# Fitting a nanobody to an acyl dehydratase

The surface this nanobody covers is a patch of short helices and loops, with one neighbouring strand residue, on an acyl dehydratase from Acetobacteraceae. All structures and outcomes here are computed, so experiments could tell a different story.

Target, possibly one domain of the protein: MMRDDALPEVSLLVDRAAILAYAAITDDFNPLHVDEAFAAGTPYGRPIAHGMLSLNLVWQSLRRAFGDAVPIALEVRFVRPVLQDTRVTAGGRRRAGDDGYEVWVRDAEGQDVIRGLAWPGVGGGRDA

Starting nanobody: EVQLVESGGGLVRAGGSLRLSCAASLRTSDDRDVYYGWFRQDPGKEREFVAAIDWSDGSTSYPDSVKGRFTISKDNARNAVYLQMNNLKPEDTAVYYCAVLVVSRATGEVDDYWGQGTQVTVSS

Predicted structure:
Amino acid sequence: MMRDDALPEVSLLVDRAAILAYAAITDDFNPLHVDEAFAAGTPYGRPIAHGMLSLNLVWQSLRRAFGDAVPIALEVRFVRPVLQDTRVTAGGRRRAGDDGYEVWVRDAEGQDVIRGLAWPGVGGGRDA
Amino acid sequence: EVQLVESGGGLVRAGGSLRLSCAASLRTSDDRDVYYGWFRQDPGKEREFVAAIDWSDGSTSYPDSVKGRFTISKDNARNAVYLQMNNLKPEDTAVYYCAVLVVSRATGEVDDYWGQGTQVTVSS
């Protein structure tokens, strides 16, 4: 049976409550993440989310597709920050010619926040 | 590792001026965006943003509470920033902290580094 080309999408509205909750979990209260007055004076204009907040969505998409037991090699680049009050969506698509997936996190306008590659069945000890 | 040392605090009368300095012991790498900032905190209150400067282009920002009275500036050669505080008011009394915020372009992660603080007291 052939596997679908598209990974399940995972979305999050990255509002102030989401950012502050993540700050508390990680003990990372950097003003660029949590101080609205400071952030307003930067080119960003608003607080930005911690980068790992978006990366967790990619993992959720992969785990929905492949389950918890399959090792997955993942390679990502952060290409754009996520401003407070932005909805972002993780997804992916099977690559032609191998078992790998292109993965991403995108904003509502379709701009990439994260770009990456994932290889299900390849992990820390399976592929030499 | 970035280490920061503030100086220049003290006691002044309302309407007076002070100049705070913040010297960094190390510079960060060129692959990052860097912001220097001044923040202040009274005992039992939340930290308040006071001034910031983008290290690369020199653009500055201030909240309304200090705009027009405070000026942040930088000295690239000394790896230092300054806060000129004019027309000081009793409500400006606080411990003033210098901070450096470093944004990694590669990961989007933000690191912050803080000094120990310098006391500014403005009497009536």

Numbering runs sequentially along each chain rather than by an antibody scheme. The patch spans much of target D28 to G51, plus F78 to P81. Every replacement is in the binder, and each round is compared with the current lead, initially the starting nanobody.

## Round 1

Problem: In CDR3, E109 has no steady target contact, while V110 rests on target N30, L32 and H33. What does E109S/V110L do?

Solution: The pair comes out behind in the prediction and is dropped. No reliable pose emerges. Leucine may fit valine's site poorly, but either replacement could be responsible.

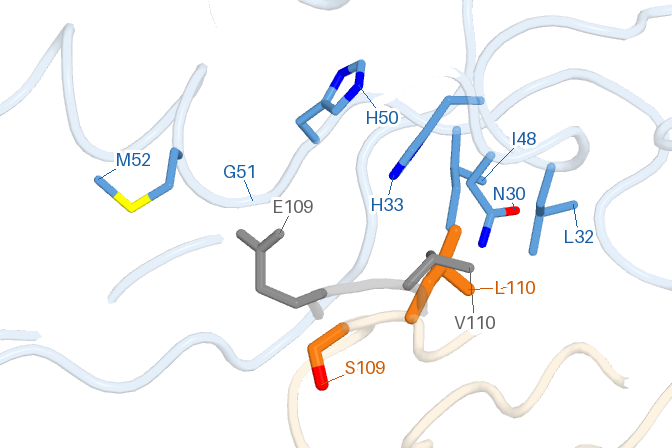
E109S/V110L near target N30, L32 and H33, with old side chains gray, new ones orange and target residues blue. Throughout, dashed lines are the polar contacts of just the one model drawn; the discussion ignores those that don't recur across predictions.

## Round 2

Problem: Binder D112, in CDR3, touches target N30 and lies near the like charge of target D28. How does V110I/D112L fare, changing both it and the valine against target N30, L32 and H33?

Solution: Predicted affinity falls sharply, and the start remains the current lead. The binder's placement is uncertain. Any relief of charge repulsion is apparently outweighed, perhaps by extra hydrophobic bulk beside polar N30.

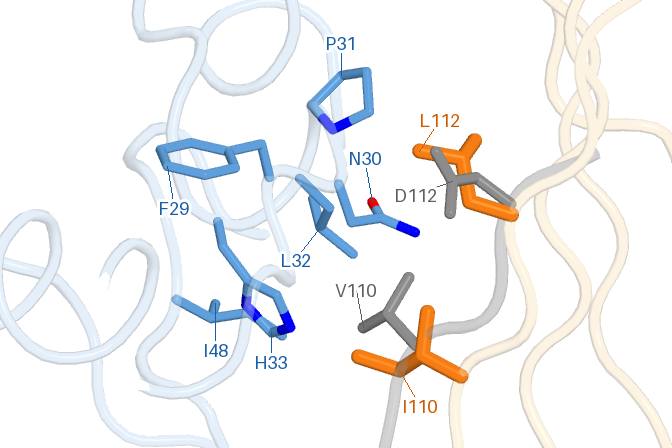
V110I/D112L overlaid on the earlier pose, near target N30, P31, L32 and H33.

## Round 3

Problem: CDR3 residue L101 lies against target P31, L32 and F38, and T107 meets target F78. What follows from L101M/T107K?

Solution: This variant outperforms in silico and becomes the current lead. M101 keeps target P31 and F38 but loses L32, while K107 still meets F78. The longer, flexible side chains may settle better on these nonpolar surfaces, though the contacts show no clear gain.

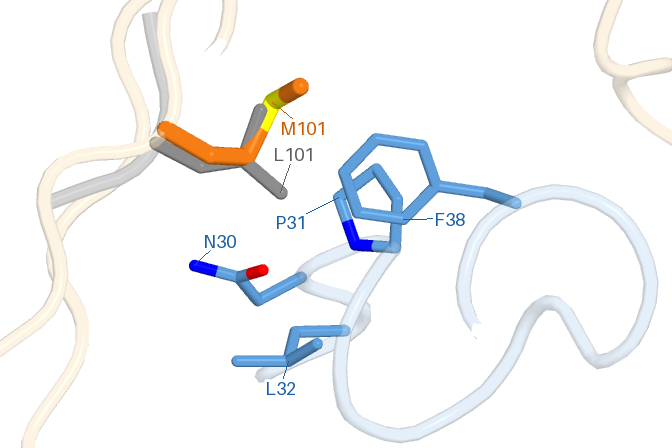
L101M beside target P31, L32 and F38.

## Round 4

Problem: Binder M101 covers target P31 and F38, and V110 covers target N30, L32 and H33. What happens with M101R/V110A?

Solution: The variant is predicted to bind far more weakly and is discarded. It has no dependable pose. Arginine brings charge to a greasy site and alanine removes packing surface, so both are plausible causes.

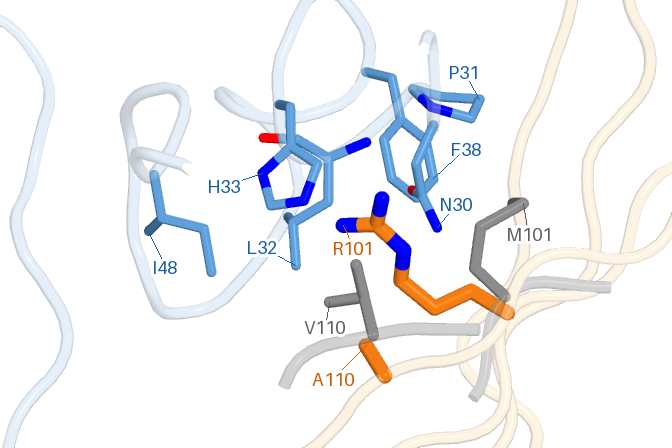
M101R/V110A overlaid on the earlier pose, near target P31, L32, H33 and F38.

## Round 5

Problem: CDR3 residue G108 grazes target I48 and P81, and D112 touches target N30 close to D28. How does G108F/D112N compare?

Solution: It comes out far behind in the prediction, leaving the current lead in place. With no trustworthy pose, the cause is unclear. A ring may not fit where glycine sat, or the aspartate may matter despite its acidic neighbour.

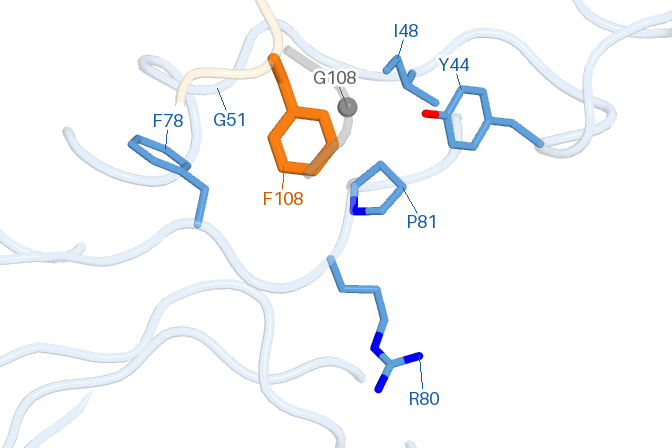
G108F near target Y44, I48, F78 and P81.

## Round 6

Problem: In the current lead, CDR1 residue Y35 leans on target F38 and T42, while D112 sits by target N30 and D28. What is the effect of Y35W/D112L?

Solution: The pair underperforms badly in silico and is set aside. The model cannot place it with confidence. Tryptophan may be too large here, but this is also another loss involving D112, which is never changed alone.

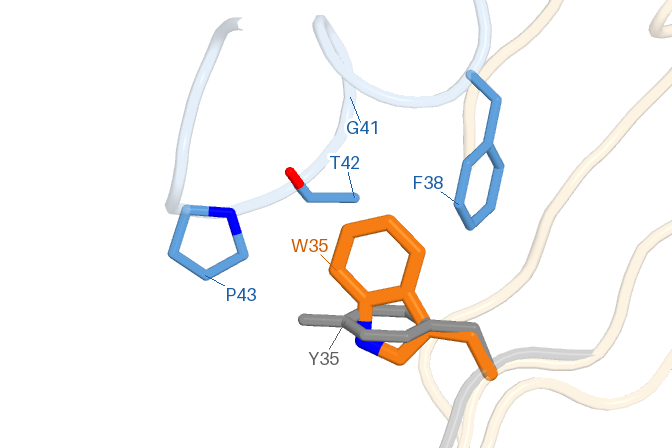
Y35W overlaid on the earlier pose, beside target F38, T42 and P43.

## Round 7

Problem: CDR3 residue V103 contacts target L32 and Y44. What does V103R do on its own?

Solution: Predicted affinity falls steeply, so valine stays. No convincing pose is found. A long, charged side chain probably suits the space by these leucine and tyrosine side chains less well than a compact, nonpolar one.

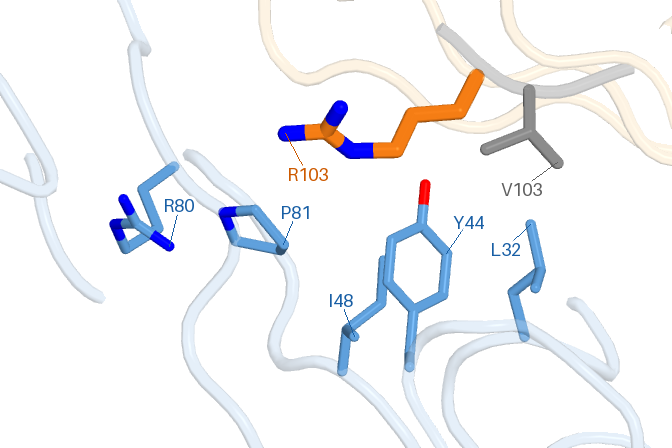
V103R near target L32, Y44 and R80.

## Round 8

Problem: Binder Y35 rests on target F38 and T42, and CDR3 residue R105 only brushes target Y44 and P81. Where does Y35K/R105F land?

Solution: It lands far behind in the prediction and is not kept. Its pose is unresolved. Losing the ring against target F38 could be costly, although R105F may contribute too.

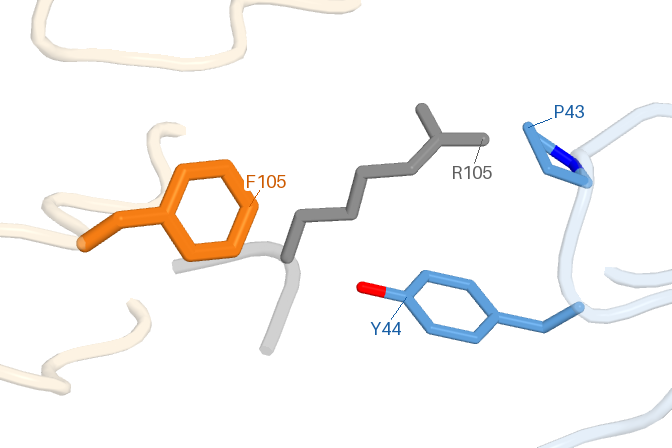
R105F overlaid on the earlier pose, near target P43 and Y44.

## Round 9

Problem: S104, in CDR3, makes only glancing contact with target Y44. How does S104R fare?

Solution: The variant is predicted to bind much more weakly, and serine is retained. There is no reliable pose, and serine's slight contact does not explain the loss. Arginine might disturb the loop's shape.

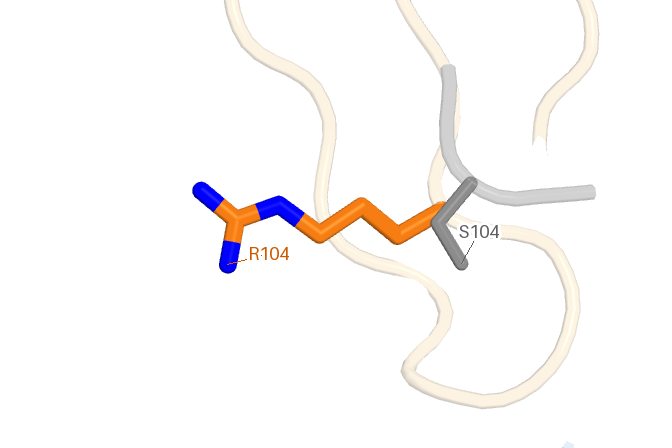
Close-up of S104R, with no target residue near enough to be drawn.

## Round 10

Problem: Binder K107 lies on target F78, while D111, also in CDR3, skims target N30. What comes of K107W/D111S?

Solution: Predicted affinity rises, making this the current lead. W107 spreads across target F78, V79, R80 and P81 and hydrogen-bonds to the R80 backbone. The S111 backbone hydrogen-bonds to target N30, and binder M101 now reaches target L32. Tryptophan's broad ring and NH donor seem well suited, but this round alone cannot divide the credit.

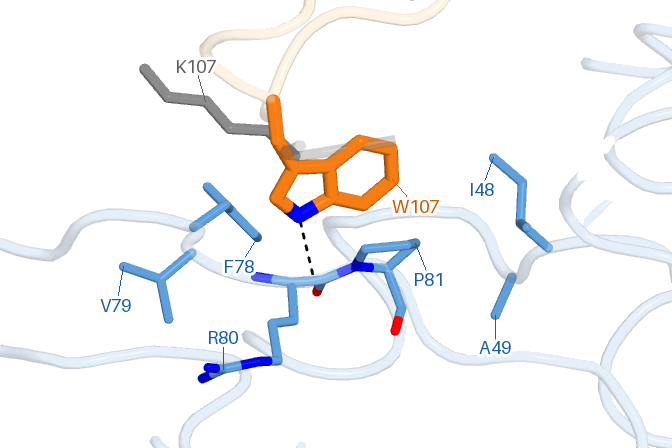
K107W beside target F78, V79, R80 and P81.

## Round 11

Problem: Binder S111 hydrogen-bonds to target N30 through its backbone. What happens when S111D restores the original residue?

Solution: The variant comes out ahead in the prediction and takes over as the current lead. The same backbone bond persists, so the contacts do not explain the gain. K107W is now the only difference from the round 3 design, which credits tryptophan with the advance since then.

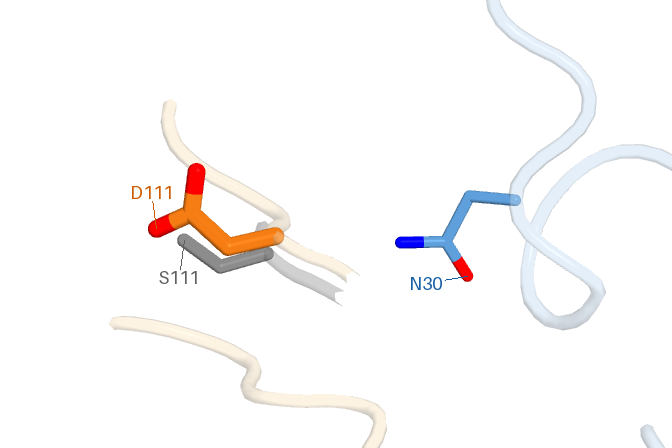
S111D beside target N30.

## Round 12

Problem: Binder D111 now makes that backbone bond to target N30. What does D111Y change?

Solution: Predicted affinity holds about level, and aspartate stays. Y111 preserves the bond, while binder V103 loses contact with target L32. A main-chain bond can survive very different side chains, and negative charge appears unnecessary here.

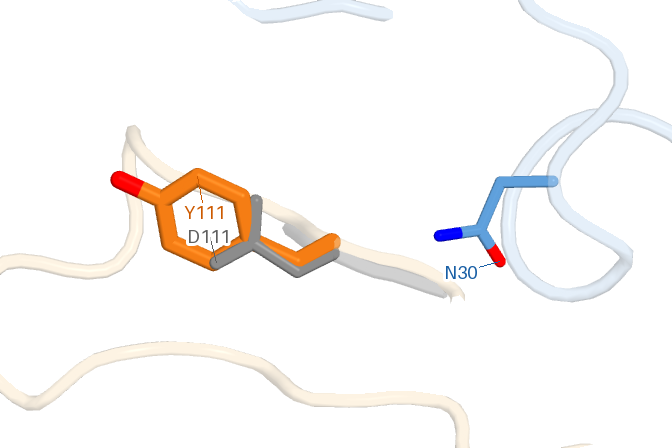
D111Y beside target N30.

## Round 13

Problem: CDR1 residue D33 hydrogen-bonds to target Y44, and the D111 backbone to target N30. How does D33M/D111S compare?

Solution: It underperforms in silico and is not carried forward. M33 trades the hydrogen bond for packing on target P43 and Y44, and S111 only grazes N30. Binder V110 gains target N30, but Y35 loses target P43 and M101 loses target L32. The lost hydrogen bonds may matter, though serine already trailed aspartate at 111, so D33M cannot be singled out.

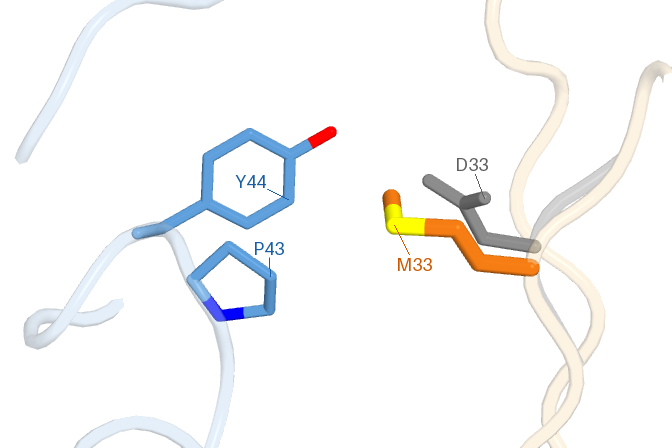
D33M beside target P43 and Y44.

## Round 14

Problem: Binder V110 sits against target L32 and H33, next to D111 and its backbone bond to target N30. What results from V110R/D111A?

Solution: A large fall in predicted affinity rules out the pair. No settled pose appears. Since 111 accepts quite different side chains, crowding by arginine at 110 is the likelier cause, though it is not isolated.

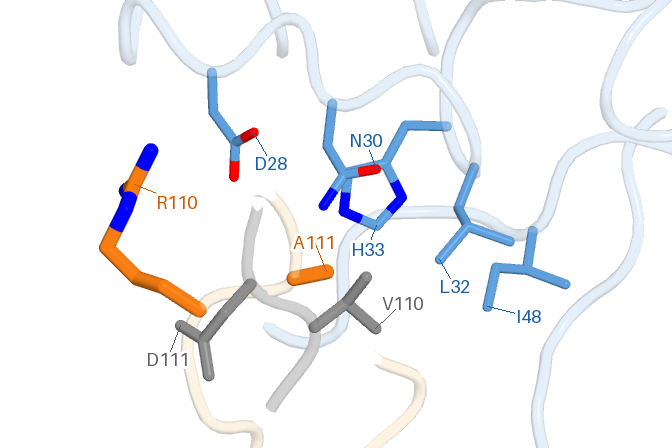
V110R/D111A overlaid on the earlier pose, near target N30, L32 and H33.

## Round 15

Problem: Binder Y35 now touches target F38, T42 and P43, and M101 touches target P31, L32 and F38. How does Y35F/M101I fare?

Solution: The variant is predicted to bind more tightly and becomes the current lead. F35 keeps tyrosine's contacts and adds target Y44, while I101 keeps methionine's. The binder's V110 backbone gains a hydrogen bond to target N30, and V103 loses target L32. Shedding a hydroxyl and using a stiffer, branched side chain may improve the nonpolar fit, but neither is tested alone.

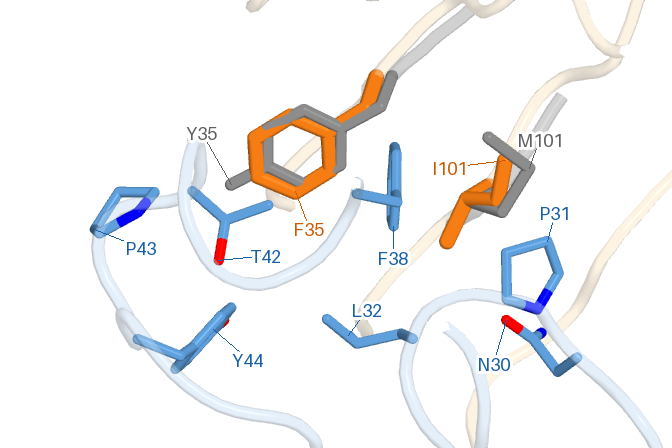
Y35F/M101I among target P31, L32, F38, T42, P43 and Y44.

## What this target wants

The best design overall is the one from round 15, carrying Y35F/L101I/T107W relative to the start. It comes out far ahead of the start in the prediction, with a confidently modelled interface.

Final nanobody: EVQLVESGGGLVRAGGSLRLSCAASLRTSDDRDVFYGWFRQDPGKEREFVAAIDWSDGSTSYPDSVKGRFTISKDNARNAVYLQMNNLKPEDTAVYYCAVIVVSRAWGEVDDYWGQGTQVTVSS

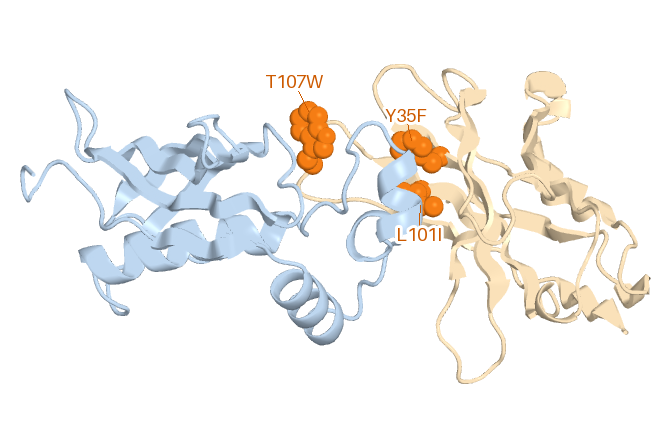
The whole final complex, with the target pale blue, the binder pale orange and side chains that differ from the start as orange spheres.

The predictions favor nonpolar cover for target P31, L32 and F38. The binder supplies it with isoleucine at 101, phenylalanine at 35 and the untested F39, F49, A52 and W114. The best-supported single gain is tryptophan at binder 107, lying across target F78 to P81. Compact valines suit binder 103, against target Y44, and 110, against target L32 and H33.

Polar contacts complete the modelled interface. The binder backbone at 110 and 111 bonds to target N30, with aspartate or tyrosine preferred over serine at 111. Binder D33 bonds to target Y44, and framework R47 to the backbone of target F29.

The predictions argue against arginine at binder 103 or 104. On the weaker evidence of paired replacements, they also discourage positive charge at 35, 101 or 110, tryptophan at 35, phenylalanine at 105 or 108, and replacing V110 or D112, even though D112 sits near the like charge of target D28.